Client: Which surface of the target does this binder cover? The target is a DUF3820 family protein from Flavobacteriaceae, and the binder is a nanobody.
Target sequence: MYNQHHKGKLLELAHYKMPFGKYKGRYLVDLPIAYLVWFRQKGYPPGKLGEHMQTMLDVKSDGLEPLIRKLQKEFPL
Starting nanobody: QVQLQESGGGLVQAGGSLRLSCAASGSNSRISGLTWYRQAPGKQREWVATMILGISFEYASSVEGRFTLSRDNAKNTVYLQMNSLKPEDTAVYYCNLERRGVHYWGQGTQVTVSS

Here is the predicted structure of the unmutated complex.
């Protein structure tokens, strides 16, 4: 599925943590889908956080959480 | 249900360029992942390029450096920019979207590269 030459952005997503709020310090993959949907409705934060939150909603909607958790396991910080 | 429509194919001389489009429509048609395949007459379908989650892009070695994927979220469309085309790029090009193990295919668009 993923190529090691291009997995840098996927790894960034996989290890990105929520910087504020109720779930501060959690990996984005560990956020409830409803929390991500709430941001979609209200507006995502600007910058990388908002881009990653939108992508993580895609991950959860498309059933790709196992890909993210595999990346965390294979390439731990 | 997602419907995919390819467009942008045609006849082009070697060294030329084409931009293929794969547009998604239907309920929940947001494109996060998409793969291009091609099939030349008498050959098996071959993988060309894949976009993963809109952030990772992979290419077959035969097209790397010449073909570029991109996405326009507002139009629910993924593009395949094909530069430096060669006669061996002649094929019907198909886009494929996989969601939860289900594959959705377009009908294909013909690309013909003359020498």
């Amino acid at each position: 599925m993923y190529n090691q030459h291009h997995k840098g952005k996927l790894l960034e997503l996989a290890h990105y943590k929520m910087p504020f709020g109720k779930y501060k310090g959690r990996y984005l993959v560990d956020l409830p889908i409803a929390y991500l949907v709430w941001f979609r409705q209200k507006g995502y934060p600007p910058g990388k956080l908002g881009e990653h939150m939108q992508t993580m909603l895609d991950v959860k909607s498309d059933g790709l959480e196992p890909l993210i958790r595999k990346l965390q396991k294979e390439f731990p910080l | 249900q997602v419907q995919l429509q390819e467009s942008g194919g045609g006849l082009v001389q070697a060294g030329g360029s084409l931009r293929l489009s794969c547009a998604a429509s239907g309920s929940n048609s947001r494109i996060s992942g998409l793969t291009w395949y091609r099939q030349a007459p008498g050959k098996q379908r071959e993988w060309v390029a894949t976009m993963i989650l809109g952030i990772s892009f992979e290419y077959a070695s035969s097209v790397e450096g010449r073909f570029t994927l991109s996405r326009d979220n507002a139009k629910n469309t993924v593009y395949l920019q094909m530069n430096s085309l060669k006669p061996e790029d002649t094929a019907v090009y198909y886009c494929n979207l996989e969601r939860r193990g289900v594959h959705y295919w377009g009908q294909g668009t013909q690309v013909t590269v003359s020498s």

Consultant: It covers a greasy patch with a charged rim. The target's L10, L13, V59 and L64 form the patch, and its D58 and D62 supply negative charge beside it. In the nanobody, CDR2 carries L53, I55 and S56 onto the leucines, with E58 against the target's Y2. CDR1 brings R30 and S32 to the two acids, and CDR3 brings R99 and R100 to D62. Numbers run straight along each chain. Every structure here is modelled, and every result is a computed change in binding, not one measured in a laboratory.

Client: Take S56T with R100K. S56 bonds to the backbone of the target's H6 and rests on L10, while R100 bonds to the backbone of K60 and S61 and lies against D62. Does the pair strengthen how the binder holds onto the target?

Consultant: No, binding is predicted to get much weaker, so the template stays. The model gives no reliable placement for either new side chain. Lysine keeps the positive charge but has fewer hydrogen-bonding groups than arginine, which may matter beside K60 and S61. The two changes come together, so neither can be blamed alone.

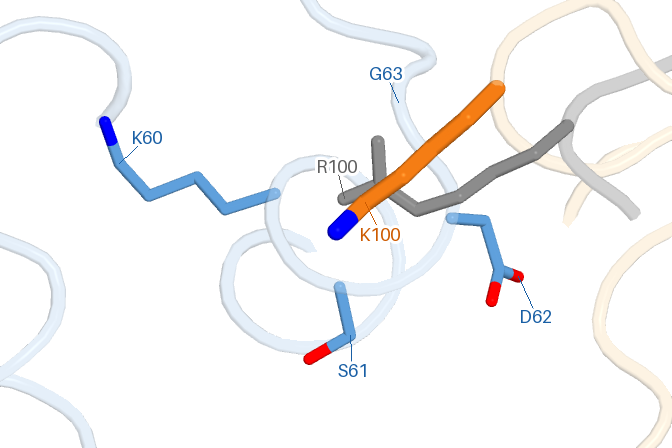
Close-up of R100K near the target's K60, S61 and D62, with the old side chain in gray, the new one in orange and the target's residues in blue. Only one of the repeated predictions is pictured each time, with dashes for its possible hydrogen bonds; the text goes by what most predictions agree on, which may be fewer bonds.

Client: Give me a call on S32T with E58Y: keep, cut, or indifferent? S32 touches D58 and bonds to D62, and E58 sits against Y2.

Consultant: Cut; the predicted binding is far worse, and the template is unchanged. The new contacts can't be read with any confidence. One possible reason is that tyrosine gives up glutamate's negative charge, but threonine arrives at the same time, so the blame stays shared.

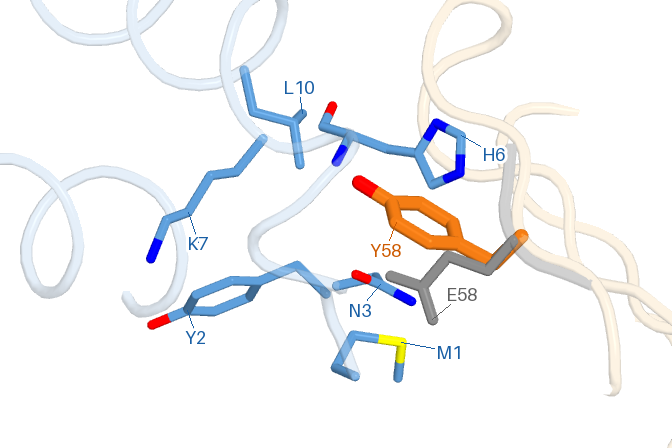
Close-up of E58Y laid onto the template's pose, near the target's Y2, N3, H6 and K7.

Client: L53W comes with R100L next. L53 packs against V59 and L64, and R100 has the K60, S61 and D62 contacts already described. Does this variant lose or gain affinity relative to the template?

Consultant: It loses affinity, and by a large margin in the prediction. The template carries on as before. No dependable pose emerges for W53 or L100. Leucine at 100 has neither charge nor hydrogen-bonding groups to offer D62 and the nearby backbone, which probably hurts. Whether tryptophan also hurts can't be separated out.

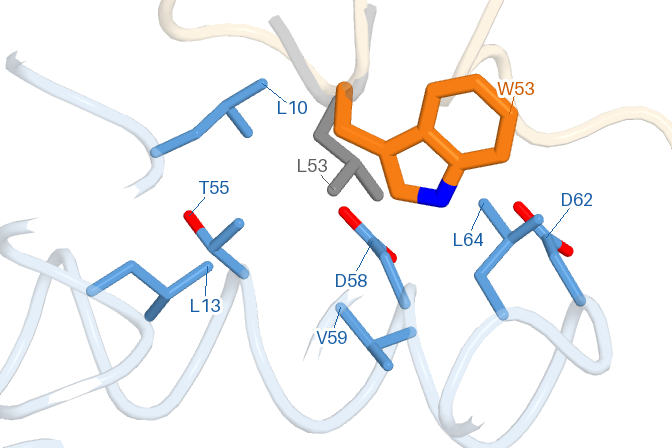
Close-up of L53W laid onto the template's pose, near the target's T55, V59 and L64.

Client: I55 rests on K9, L10 and L13. Compared with the template, does I55Q together with R100H improve binding to the target?

Consultant: No, binding is predicted to decline sharply, and the template holds its place. The positions of the new side chains remain uncertain. Glutamine puts a polar amide where a greasy side chain met two leucines, a likely mismatch, though the histidine at 100 may share the cost.

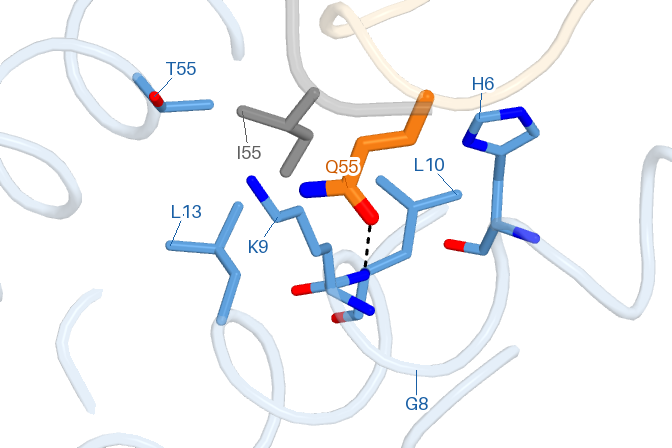
Close-up of I55Q near the target's K9, L10 and L13.

Client: Now I55L with S56F, so a greasy side chain stays over K9, L10 and L13, and the serine that touches H6 and L10 becomes aromatic. Does the variant still hold onto the target as well as before?

Consultant: No, it is predicted to hold on far less well, and the template is kept. The modelled contacts are too unsure to describe. Phenylalanine is much larger than serine and can't make its side-chain hydrogen bond, so it is a plausible source of trouble. This variant alone doesn't clear the leucine.

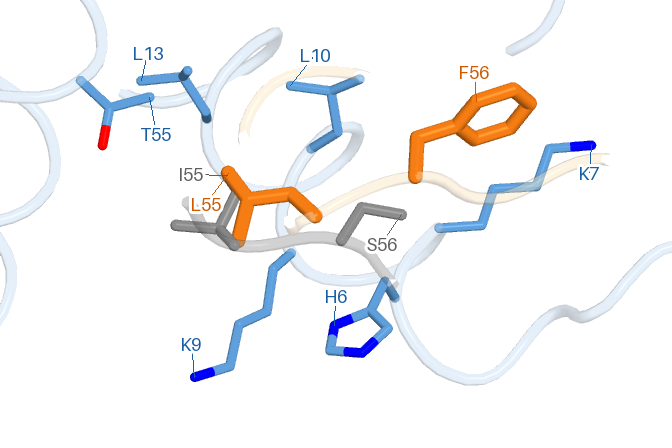
Close-up of I55L and S56F near the target's H6, K9, L10 and L13.

Client: Tell me whether E58Q with R100Y gains or loses affinity for the target. E58 lies against Y2, and R100 reaches K60, S61 and D62.

Consultant: It loses affinity, heavily, according to the prediction. The template remains the reference. Where Q58 and Y100 settle is unclear. Both changes remove a charge, which may be the common fault, but the pair doesn't show which loss counts for more.

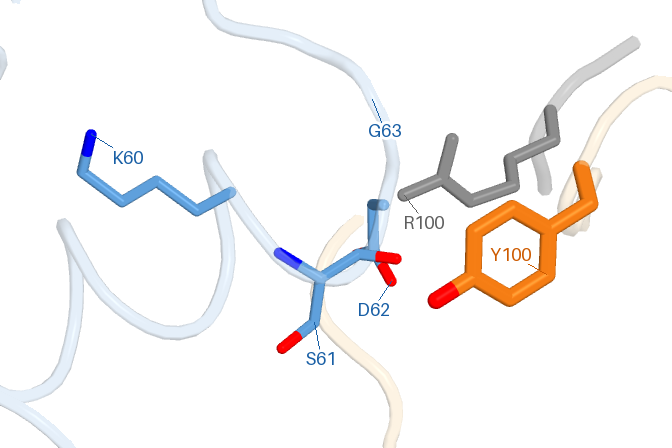
Close-up of R100Y laid onto the template's pose, near the target's K60, S61 and D62.

Client: S32T returns, this time with E58D. The old residues are again the serine at D58 and D62 and the glutamate at Y2. Does this pair strengthen binding?

Consultant: No, binding is predicted to get weaker, though the drop is less severe than with S32T and E58Y. The template stays. Again the model offers no trustworthy contacts. Since S32T is common to both variants, the difference between them lies at position 58: aspartate is predicted to cost less than tyrosine. That fits aspartate keeping the negative charge.

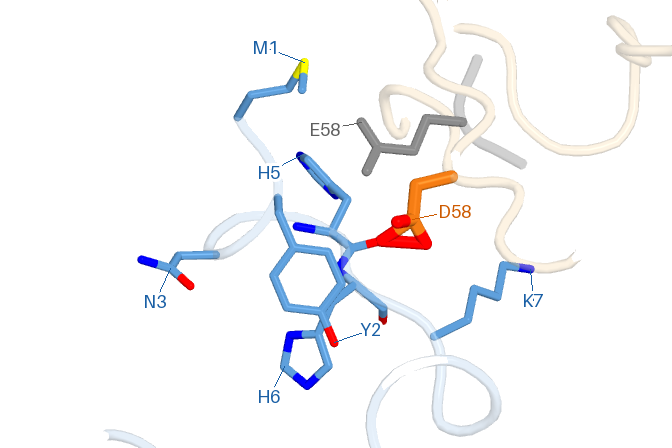
Close-up of E58D near the target's Y2, N3, H6 and K7.

Client: Keep, cut, or indifferent on F57N with E58L? F57 only grazes H6, and E58 leans on Y2.

Consultant: Cut; predicted binding is far worse, and the template doesn't move. Neither new residue has a pose worth reading. Leucine drops the acid at 58, a likely part of the problem. F57 makes so little contact that its own share is hard to judge.

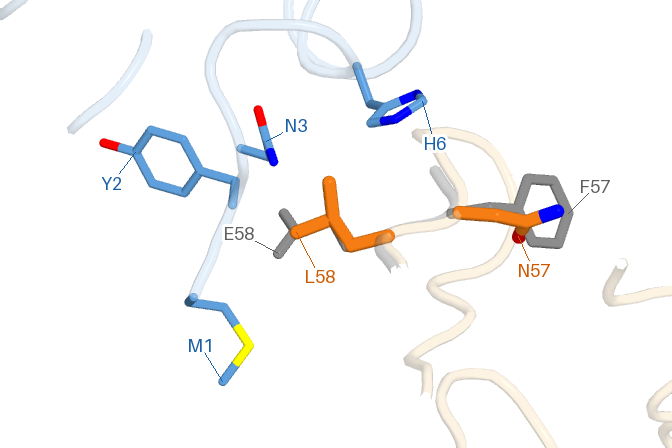
Close-up of F57N and E58L laid onto the template's pose, near the target's Y2, N3 and H6.

Client: For L53G with S56D, the old leucine covers V59 and L64, and the old serine meets H6 and L10. Is affinity lost or gained relative to the template?

Consultant: It is lost, with a large predicted drop, so the template stands. The new arrangement can't be resolved. Glycine has no side chain to cover V59 and L64, which probably leaves a gap in the greasy patch. The aspartate comes along with it and may add to the damage.

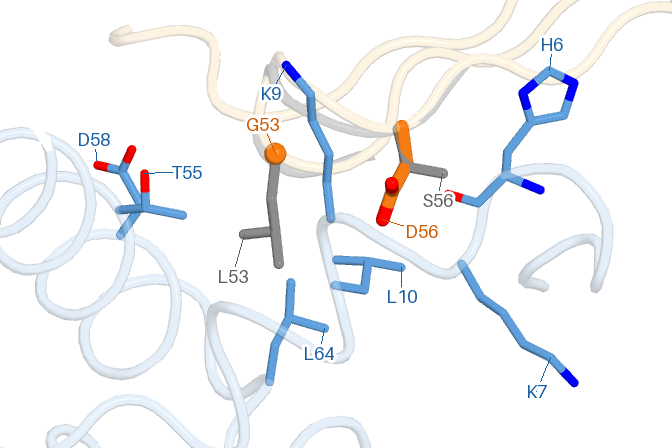
Close-up of L53G and S56D laid onto the template's pose, near the target's H6, L10 and L64.

Client: Now I55L with R99K. I55 packs on K9, L10 and L13, and R99 forms a salt bridge with D62. Against the template, is binding to the target improved?

Consultant: Yes, binding is predicted to improve greatly, and this variant becomes the template. L55 rests on the same three residues, and K99 keeps the salt bridge with D62. Elsewhere, S32 shifts its packing from D58 to D62, and I52 loses its contact with L10. Both changes preserve the character of the old side chain, which explains why they are tolerated. The contacts don't explain why the gain is so large, or which change brings it.

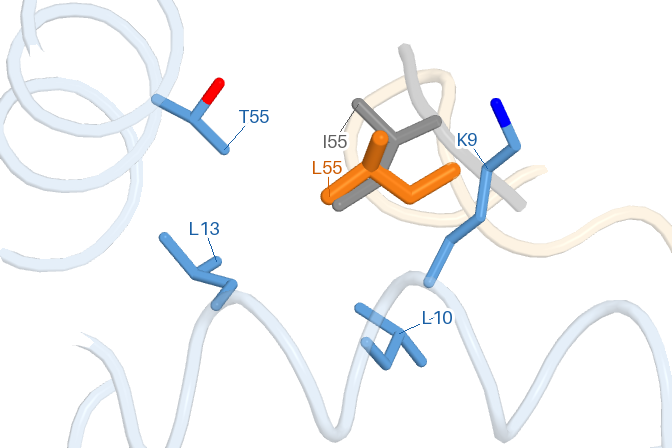
Close-up of I55L near the target's K9, L10 and L13.

Client: On this new template, L53 touches T55, V59 and L64, and S56 touches L10. With L53S and S56M, does the variant still hold on as well as before?

Consultant: No, it is predicted to hold on much less well, and the template with L55 and K99 is retained. The model doesn't commit to a position for either residue. Serine is small and polar, so it likely covers the greasy T55, V59 and L64 side poorly. Methionine's part can't be isolated.

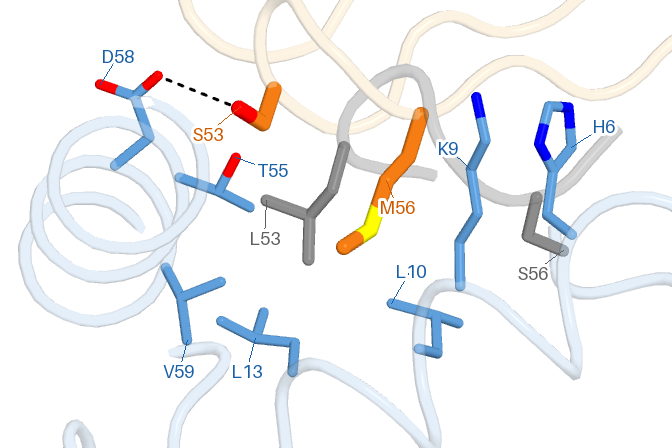
Close-up of L53S and S56M near the target's L10, T55 and V59.

Client: Does S56E with F57N gain or lose affinity? S56 rests on L10, and the backbone of F57 now hydrogen-bonds to H6.

Consultant: It loses affinity, by a wide predicted margin. The template is unchanged. The new contacts are not dependable. Glutamate sets a charge beside the greasy L10, a plausible cause, but F57N has now appeared in two losing pairs and can't be excused.

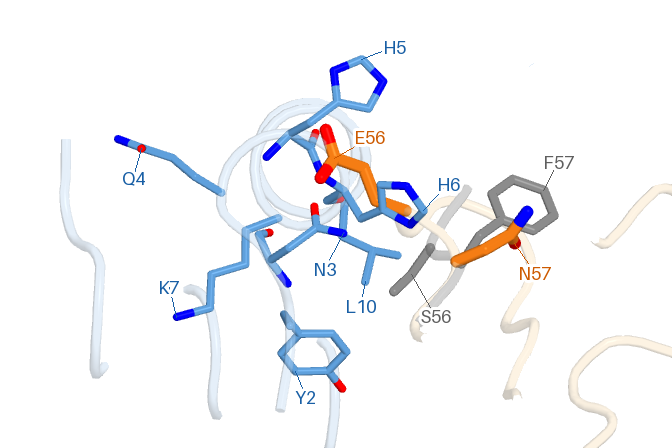
Close-up of S56E and F57N laid onto the template's pose, near the target's H6 and L10.

Client: Next is L55Y with R100D. L55 covers K9, L10 and L13. R100 bonds to the backbone of S61, pairs backbone to backbone with D62, and packs on D62 as well. Does this strengthen the hold?

Consultant: No, binding is predicted to become far weaker, and the template stays put. No clear pose supports either new side chain. Aspartate at 100 would set a negative charge near the target's own D62, where repulsion is likely. Tyrosine at 55 may contribute too.

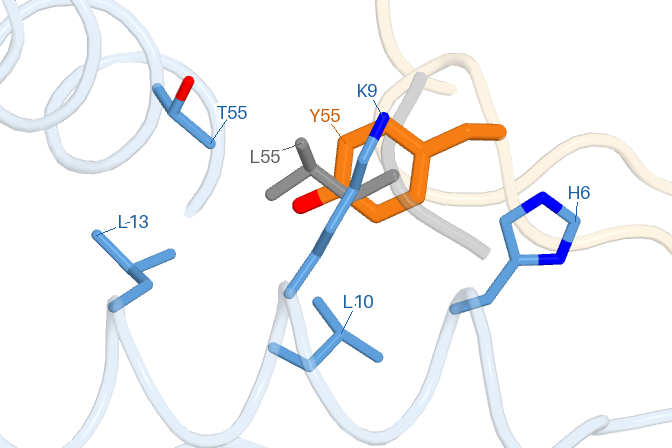
Close-up of L55Y near the target's K9, L10 and L13.

Client: What is the call on E58I with K99S: keep, cut, or indifferent? E58 is only in light contact with N3 and H6, while K99 holds the salt bridge with D62.

Consultant: Cut; the prediction puts binding far lower, and the template is kept. The new contacts stay unresolved. Serine carries no charge, so it can't form a salt bridge with D62, and that is the likelier loss given how little E58 touches here. The pairing still leaves this open.

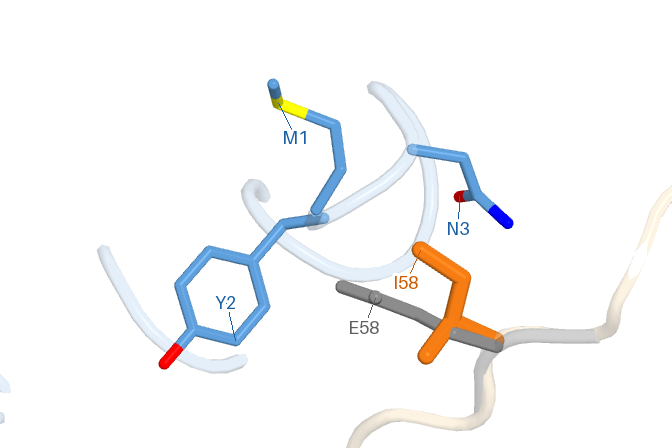
Close-up of E58I laid onto the template's pose, near the target's Y2 and N3.

Client: R30G with G33L changes CDR1. R30 packs on D58 and forms a salt bridge with it, whereas G33 has no steady contact with the target. Does the variant lose or gain affinity relative to the template?

Consultant: It gains affinity in the prediction, a plain improvement, and it becomes the new template. G30 scarcely meets D62, and L33 only brushes L64. I52 regains its packing on L10, and R100 again bonds to the backbone of K60. Those contacts may help offset the lost salt bridge, but they don't fully explain the gain, and the two changes can't be told apart.

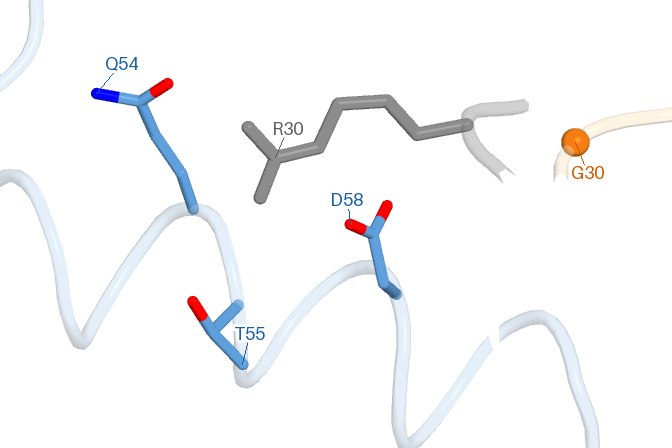
Close-up of R30G near the target's T55 and D58.

Client: On this template, S32 bonds to D62 and packs on it, and E58 forms a salt bridge with K7. When S32Y and E58M are compared with it, has binding improved?

Consultant: No, binding is predicted to decline sharply, and the template is kept. Here the new contacts can be read: Y32 bonds to D58 and packs on D58 and D62, while M58 packs on Y2 and N3. R100 loses its bond to the backbone of K60. Methionine has no charge for K7, so the lost salt bridge is a likely cost that the added packing doesn't repay.

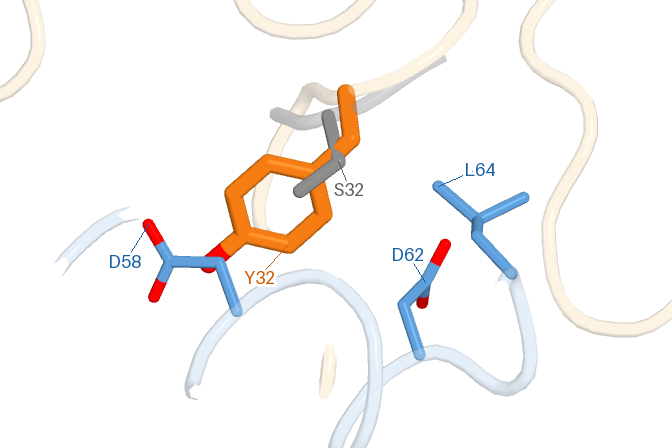
Close-up of S32Y near the target's D58, D62 and L64.

Client: Which design stands as the best overall?

Consultant: The template carrying R30G, G33L, I55L and R99K. It is predicted to bind far better than the starting nanobody, and its modelled interface is held with moderate confidence.
Best design: QVQLQESGGGLVQAGGSLRLSCAASGSNSGISLLTWYRQAPGKQREWVATMILGLSFEYASSVEGRFTLSRDNAKNTVYLQMNSLKPEDTAVYYCNLEKRGVHYWGQGTQVTVSS

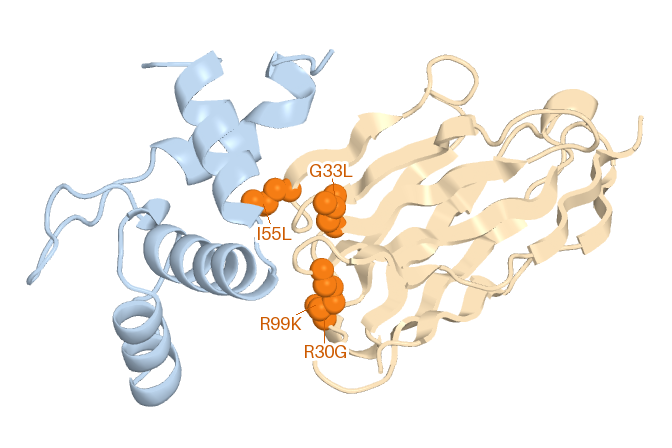
The whole final complex, with the target in pale blue, the binder in pale orange, and the side chains that differ from the start as orange spheres.

Client: What does this target want from a binder, position by position?

Consultant: The predictions favor a greasy CDR2 flanked by charges of the right sign. Leucine at 53 covers T55, V59 and L64; tryptophan, glycine and serine there all sit in losing pairs. Position 55 favors a greasy, non-aromatic side chain over K9, L10 and L13: isoleucine serves at the start and leucine in the best design, while glutamine and tyrosine appear only in losses. I52, never varied, packs on L10 and L67. S56 is best left small, since threonine, phenylalanine, methionine and both acids all come with losses.

Client: And the charged positions?

Consultant: Position 99 favors a positive charge for D62, from arginine or lysine. Position 100 favors arginine itself: lysine, histidine, leucine, tyrosine and aspartate all fall in losing pairs. Glutamate at 58 suits K7, and none of its six replacements is in a winning variant, though aspartate costs less than tyrosine. Serine at 32 is worth keeping for D62, as is F57 near H6. R30's salt bridge with D58 looks dispensable when G30 and L33 arrive together.

Client: What should be avoided?

Consultant: Polar or charged side chains against the leucines, negative charge at 99 or 100 facing D62, and loss of the acid at 58. Nearly all of this rests on paired changes, so each position's share stays uncertain until single changes are compared.